# Editing a nanobody against the TcpP carrier domain

The target is the carrier domain of the nonribosomal peptide synthetase TcpP from Claviceps purpurea.

Target sequence: ATADTKLSALMNTMSEALTIPAQMIRPELSFTDVGGNSLLAIKMLSALRQKGLSLSMSSLFLLPTISEISNHIIEFD

Starting nanobody, numbered sequentially along its chain: DVQLVESGGGLVQPGGSLRLSCAASGFTRSIIAMGWFRQAPGKEREFIGSIRPSIHPTFYAVSEKGRFTISRDNSKNTLYLQMNSLRPEDTAVYYCAAVALIRGYDNQYWGQGTLVTVSS

Every structure and binding outcome here is a computed prediction, with nothing measured.

## H56G and D106F

Here's my read on H56G with D106F: probably a large loss in predicted affinity. In the starting baseline, D106 in CDR3 hydrogen-bonds to target S59 and rests against target H72, while H56 in CDR2 makes no lasting contact. The mutant has no reliable pose, perhaps because phenylalanine cannot supply that hydrogen bond.

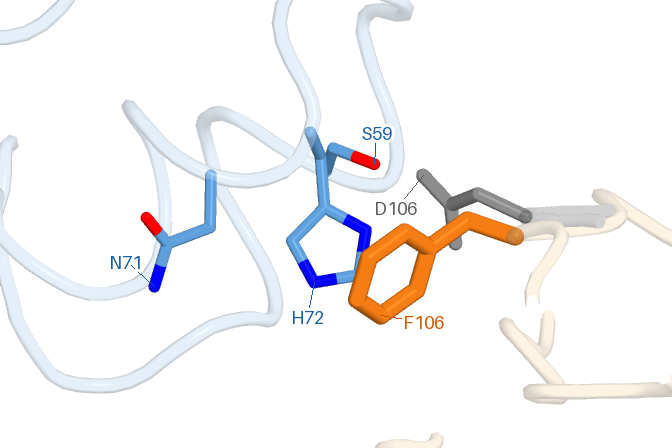
D106F overlaid on the earlier pose, with the old side chain gray, the new one orange and target S59, N71 and H72 blue. Throughout, dashed lines are the polar contacts of just the one model drawn; the discussion ignores those that don't recur across predictions.

## I32R and Q108L

After I32R and Q108L, the binder is predicted to hold on far more loosely than the baseline. I32 in CDR1 normally touches target L63, and Q108 in CDR3 lies against target S56 and S58, hydrogen-bonding to the latter. No convincing complex emerges. Either a charge beside leucine or a hydrocarbon among serines could be responsible.

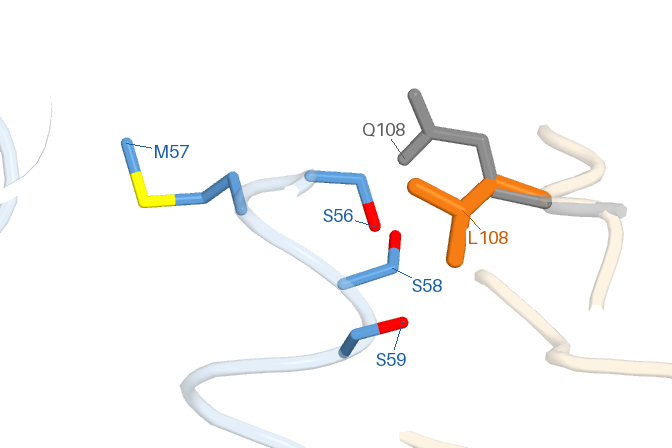
Q108L overlaid on the earlier pose, beside target S56, M57, S58 and S59.

## L101Q and D106T

With L101Q and D106T, the modelled binder may well bind less avidly. L101 in CDR3 only grazes target H72, and the mutant's placement is uncertain. Threonine is polar but lacks aspartate's charge and reach, so it may suit target S59 less well.

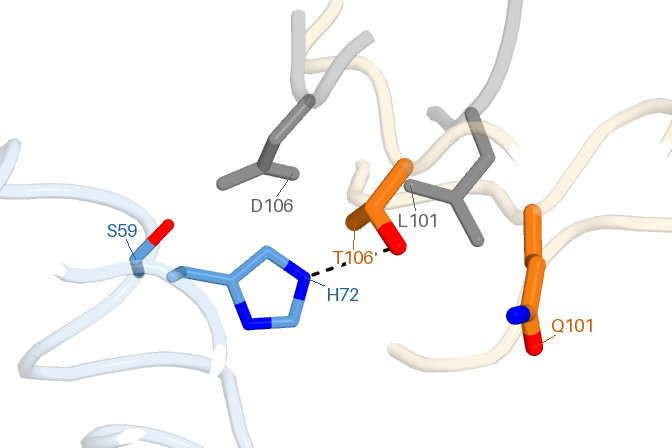
D106T and L101Q beside target S59 and H72.

## S50Y and D106T

My read on S50Y with D106T is a steep drop in predicted affinity. S50 in CDR2 sits against target L62 and hydrogen-bonds to its backbone. The mutant finds no dependable pose. Tyrosine may be too bulky here, although D106T could also contribute.

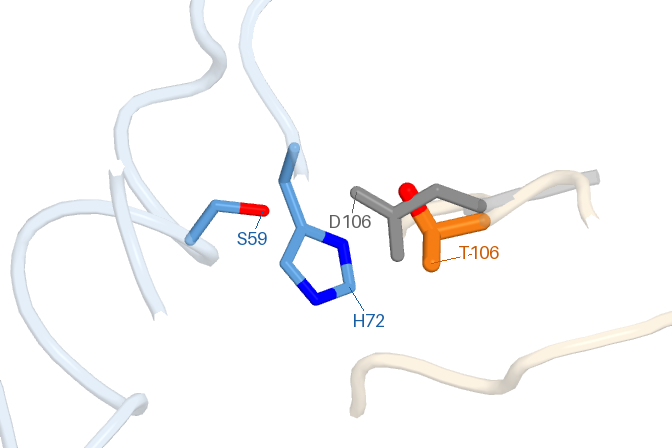
D106T overlaid on the earlier pose, near target S59 and H72.

## I55T and V99S

After I55T and V99S, the predicted grip is tighter, and this mutant becomes the baseline. In CDR3, V99 leans on target S58 and L62, whereas serine hydrogen-bonds to target S59. A small hydroxyl plausibly suits this serine-rich stretch, though I55T in CDR2, without steady contact before or after, may act indirectly.

Elsewhere, binder I32 reaches target H72, binder F59 meets target S30, and binder A98 gains a backbone hydrogen bond to target S58. Binder Q108 loses its packing and hydrogen bond with that serine.

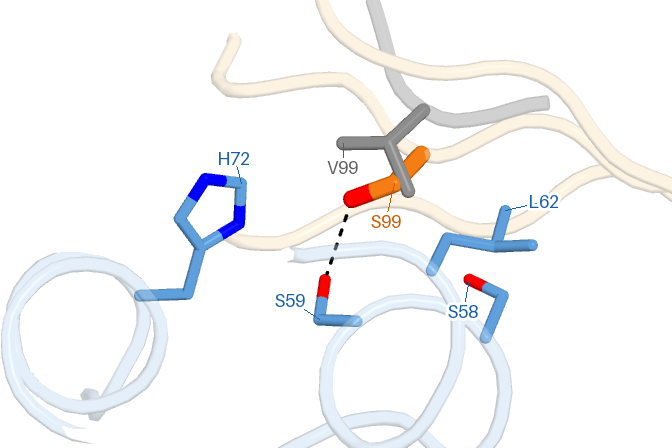
V99S among target S58, S59, L62 and H72.

## I32Q and H56G

With I32Q and H56G, the prediction is more avid binding, so both edits carry forward. Q32 keeps isoleucine's contact with target H72 but leaves target L63. Position 56 still has no steady partner. An amide may suit the histidine, or glycine may relax CDR2, but the contacts don't clearly explain the gain.

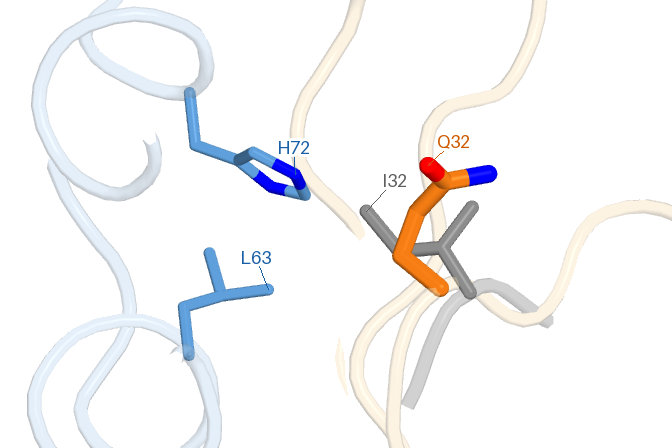
I32Q near target L63 and H72.

## Q32R and D106F

I read Q32R with D106F as a large loss in computed affinity. In the baseline, D106 now hydrogen-bonds to target S56, S59 and H72. Phenylalanine instead lies against target L63, P64 and E68, with a backbone hydrogen bond to H72, while R32 loses steady contact. The pose shifts, and binder S50 loses its bond to target L62. This suggests that aspartate's polar network helps position the nanobody.

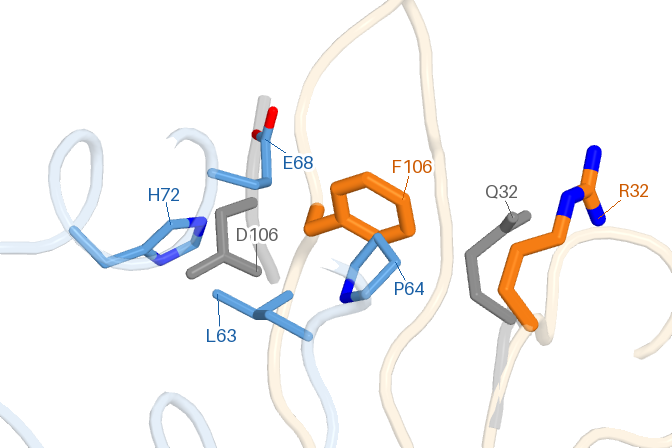
D106F and Q32R with target L63, P64, E68 and H72, the old binder overlaid on the new pose.

## S50I and R52N

After S50I and R52N, the expected hold is much looser, with no trustworthy pose. Isoleucine lacks the hydroxyl that S50 offers the backbone of target L62. Neutral asparagine cannot replace the salt bridge from R52, also in CDR2, to target E68. Either loss could matter.

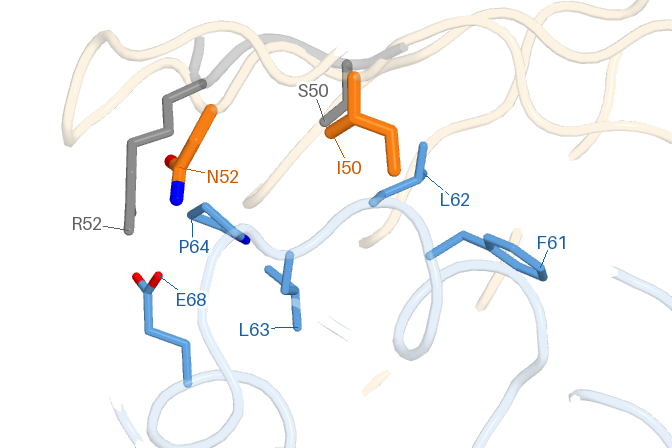
S50I and R52N overlaid on the earlier pose, near target F61, L62, P64 and E68.

## S50Y and A100L

With S50Y and A100L, the modelled binder may well bind far less avidly. A100 in CDR3 just brushes target H72, while S50 fits closely against target L62. Both edits add bulk, so crowding may explain why no clear binding arrangement appears.

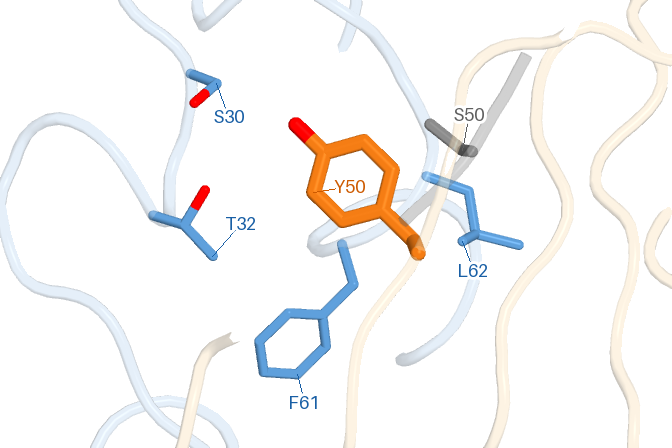
S50Y beside target S30, T32, F61 and L62.

## P53V and A98S

Here's my read on P53V with A98S: probably a gain in predicted affinity, and both join the baseline. Position 53 in CDR2 has no steady contact either way, and S98 in CDR3 keeps alanine's backbone hydrogen bond to target S58. The new packing is elsewhere: binder R52 against target E68, and binder F59 against target L62 and L63. The edits may help by letting the loops settle differently.

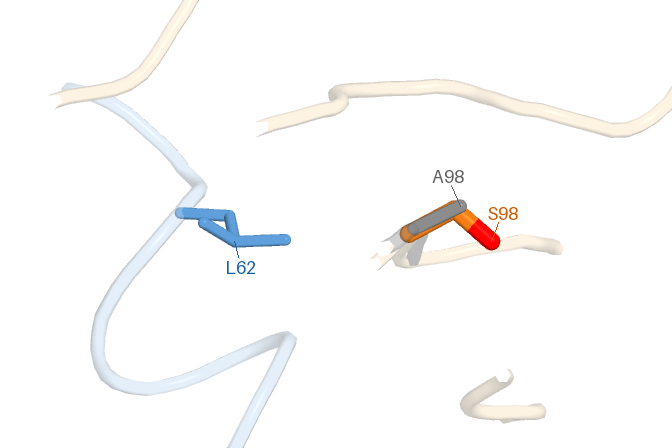
A98S near target L62.

## Y105L and Q108I

After Y105L and Q108I, the binder is predicted to hold on far more loosely. Y105 in CDR3 rests on target I74, but leucine finds no lasting partner. Baseline Q108 touches target S56 and hydrogen-bonds to the backbone of target S58. Isoleucine cannot make that side-chain bond and meets target S58, L62 and L63 in a different pose. The new nonpolar contacts apparently don't compensate.

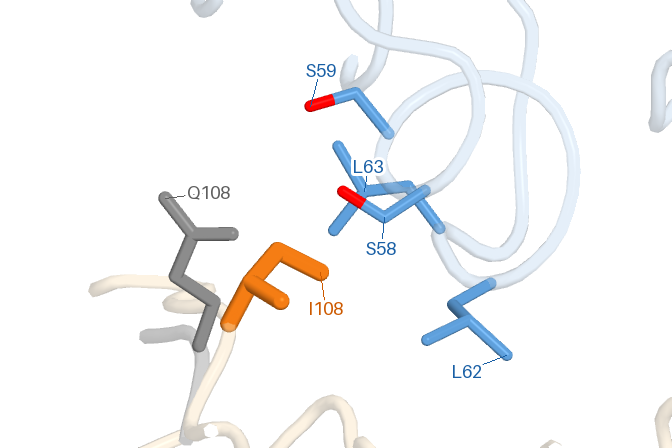
Q108I with target S58, S59, L62 and L63, the old binder overlaid on the new pose.

## S54G and S99N

With S54G and S99N, the prediction is less avid binding. Baseline S99 hydrogen-bonds to target S59 and H72 and touches target L62. Asparagine keeps the S59 bond and meets target S58, but gives up H72 and L62. Binder A33 also parts from target L62. The larger amide may fit less neatly, though S54G, with no steady contact before or after, could alter CDR2.

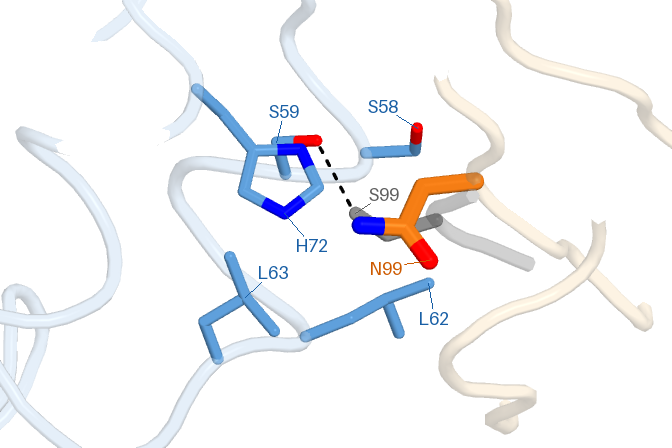
S99N among target S58, S59, L62, L63 and H72.

## A33M and Q108V

My read on A33M with Q108V is a large fall in expected affinity. A33 in CDR1 nestles against target L62, where methionine may lack room. Valine cannot reproduce glutamine's bond to the backbone of target S58. The mutant cannot be placed reliably.

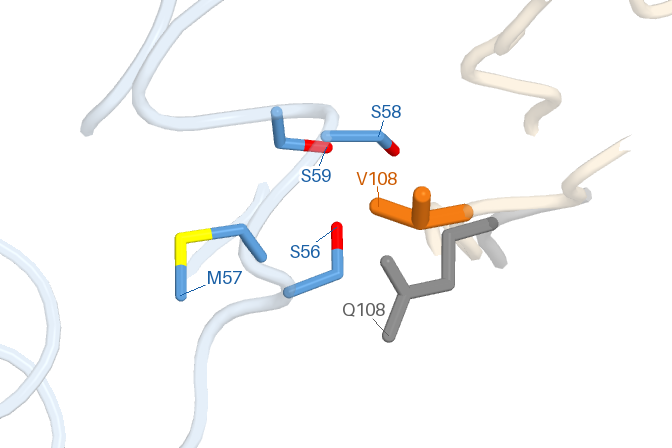
Q108V overlaid on the earlier pose, beside target S56, M57, S58 and S59.

## S99A and Q108L

After S99A and Q108L, the modelled grip is much looser. Both positions lose their hydrogen bonds: A99 simply touches target S58, and L108 moves to target F61. The pose shifts, separating framework E44 from target L39 and binder A33 from target L62. The polar groups seem to help keep the interface aligned.

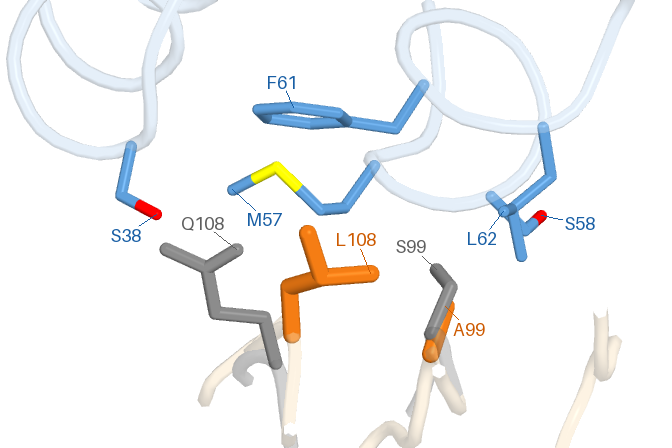
S99A and Q108L with target S38, M57, S58, F61 and L62, the old binder overlaid on the new pose.

## S99N and Q108L

With S99N and Q108L, the binder is expected to bind far less avidly, and its pose is unresolved. Keeping position 99 polar is not enough in this pairing. The drop exceeds that of S99N with S54G, which points tentatively to Q108's lost bond to the target backbone.

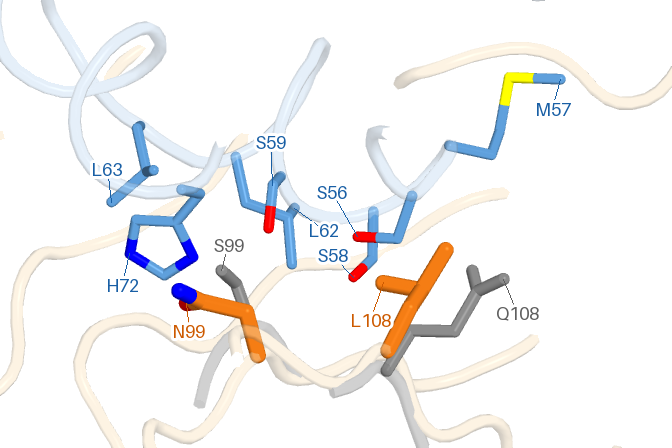
S99N and Q108L overlaid on the earlier pose, near target S56, S58, S59, L62 and H72.

## S99Y and D106M

I read S99Y with D106M as a major loss in predicted affinity. S99 and D106 both hydrogen-bond to target S59 and H72. A bulky ring and a nonpolar chain probably disrupt that shared network, and no credible pose remains.

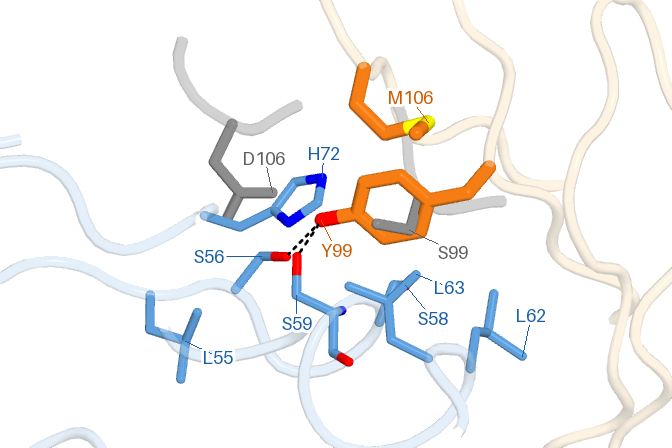
S99Y and D106M near target S56, S58, S59, L62 and H72.

## S50R and L101Y

After S50R and L101Y, the computed hold is far looser. R50 touches target L62 and P64, but hydrogen-bonds to the backbone of target F61 instead of L62. Y101 keeps leucine's contact with target H72 and adds target I74. Meanwhile, framework F47 comes off target L62, and binder R52 loses its packing against target E68. The larger side chains may gain contacts at their neighbors' expense.

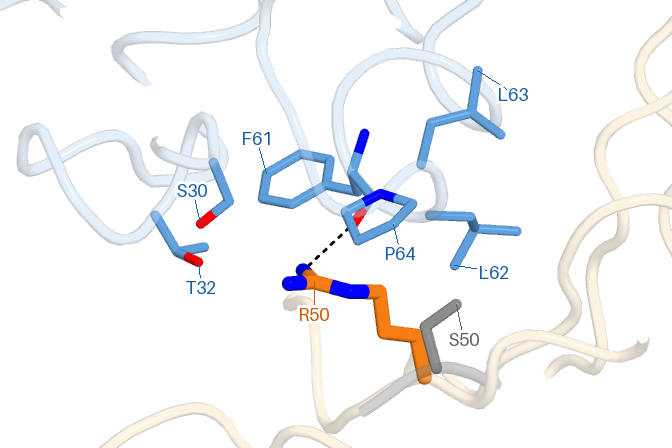
S50R beside target S30, T32, F61, L62, L63 and P64.

## A33E and A97D

With A33E and A97D, the modelled binder may well bind much less avidly. A33 sits against target L62, and A97 in CDR3 skims it. The mutant has no settled pose, plausibly because burying carboxylates beside a leucine is costly.

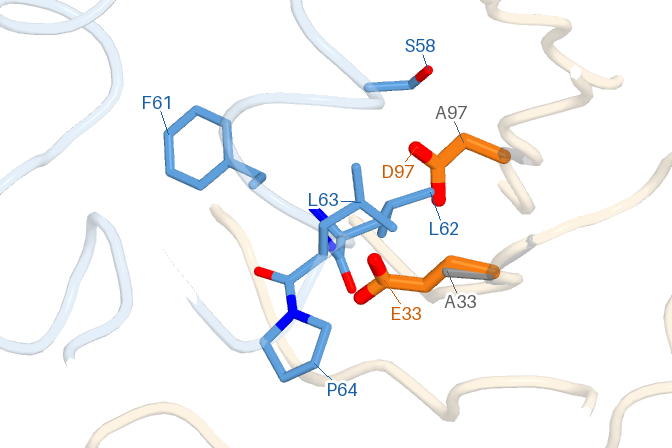
A33E and A97D overlaid on the earlier pose, near target S58, F61, L62, L63 and P64.

## I32Q, P53V, I55T, H56G, A98S and V99S together

The best design carries these six edits. It has a confidently modelled interface and is predicted to bind far better than the start.

Final sequence: DVQLVESGGGLVQPGGSLRLSCAASGFTRSIQAMGWFRQAPGKEREFIGSIRVSTGPTFYAVSEKGRFTISRDNSKNTLYLQMNSLRPEDTAVYYCASSALIRGYDNQYWGQGTLVTVSS

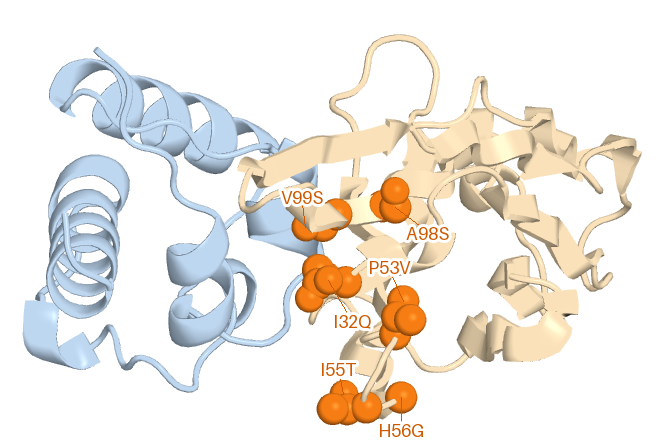
The final complex, with the target pale blue, the binder pale orange and side chains that differ from the start as orange spheres.

## What this target wants

Every mutant pairs two edits, so preferences at single positions are inferences. Around target F61, L62 and L63, the predictions favor aromatic cover from binder F37, F47 and F59, with small residues close in: alanine at 33 and a hydrogen-bonding serine at 50. On the flanks, binder R52 supplies a positive charge for target E68, and framework E44 and R45 meet target L39 and S38.

Around target S56, S58, S59 and H72, they favor a polar CDR3: serine at 99, aspartate at 106, glutamine at 108 and a backbone bond from 98. Binder Q32 and L101 rest against target H72, and binder Y105 covers target I74.

The predictions disfavor bulk or charge at binder positions 33 and 50, arginine at 32, larger replacements for S99, and hydrophobic side chains at 106 or 108.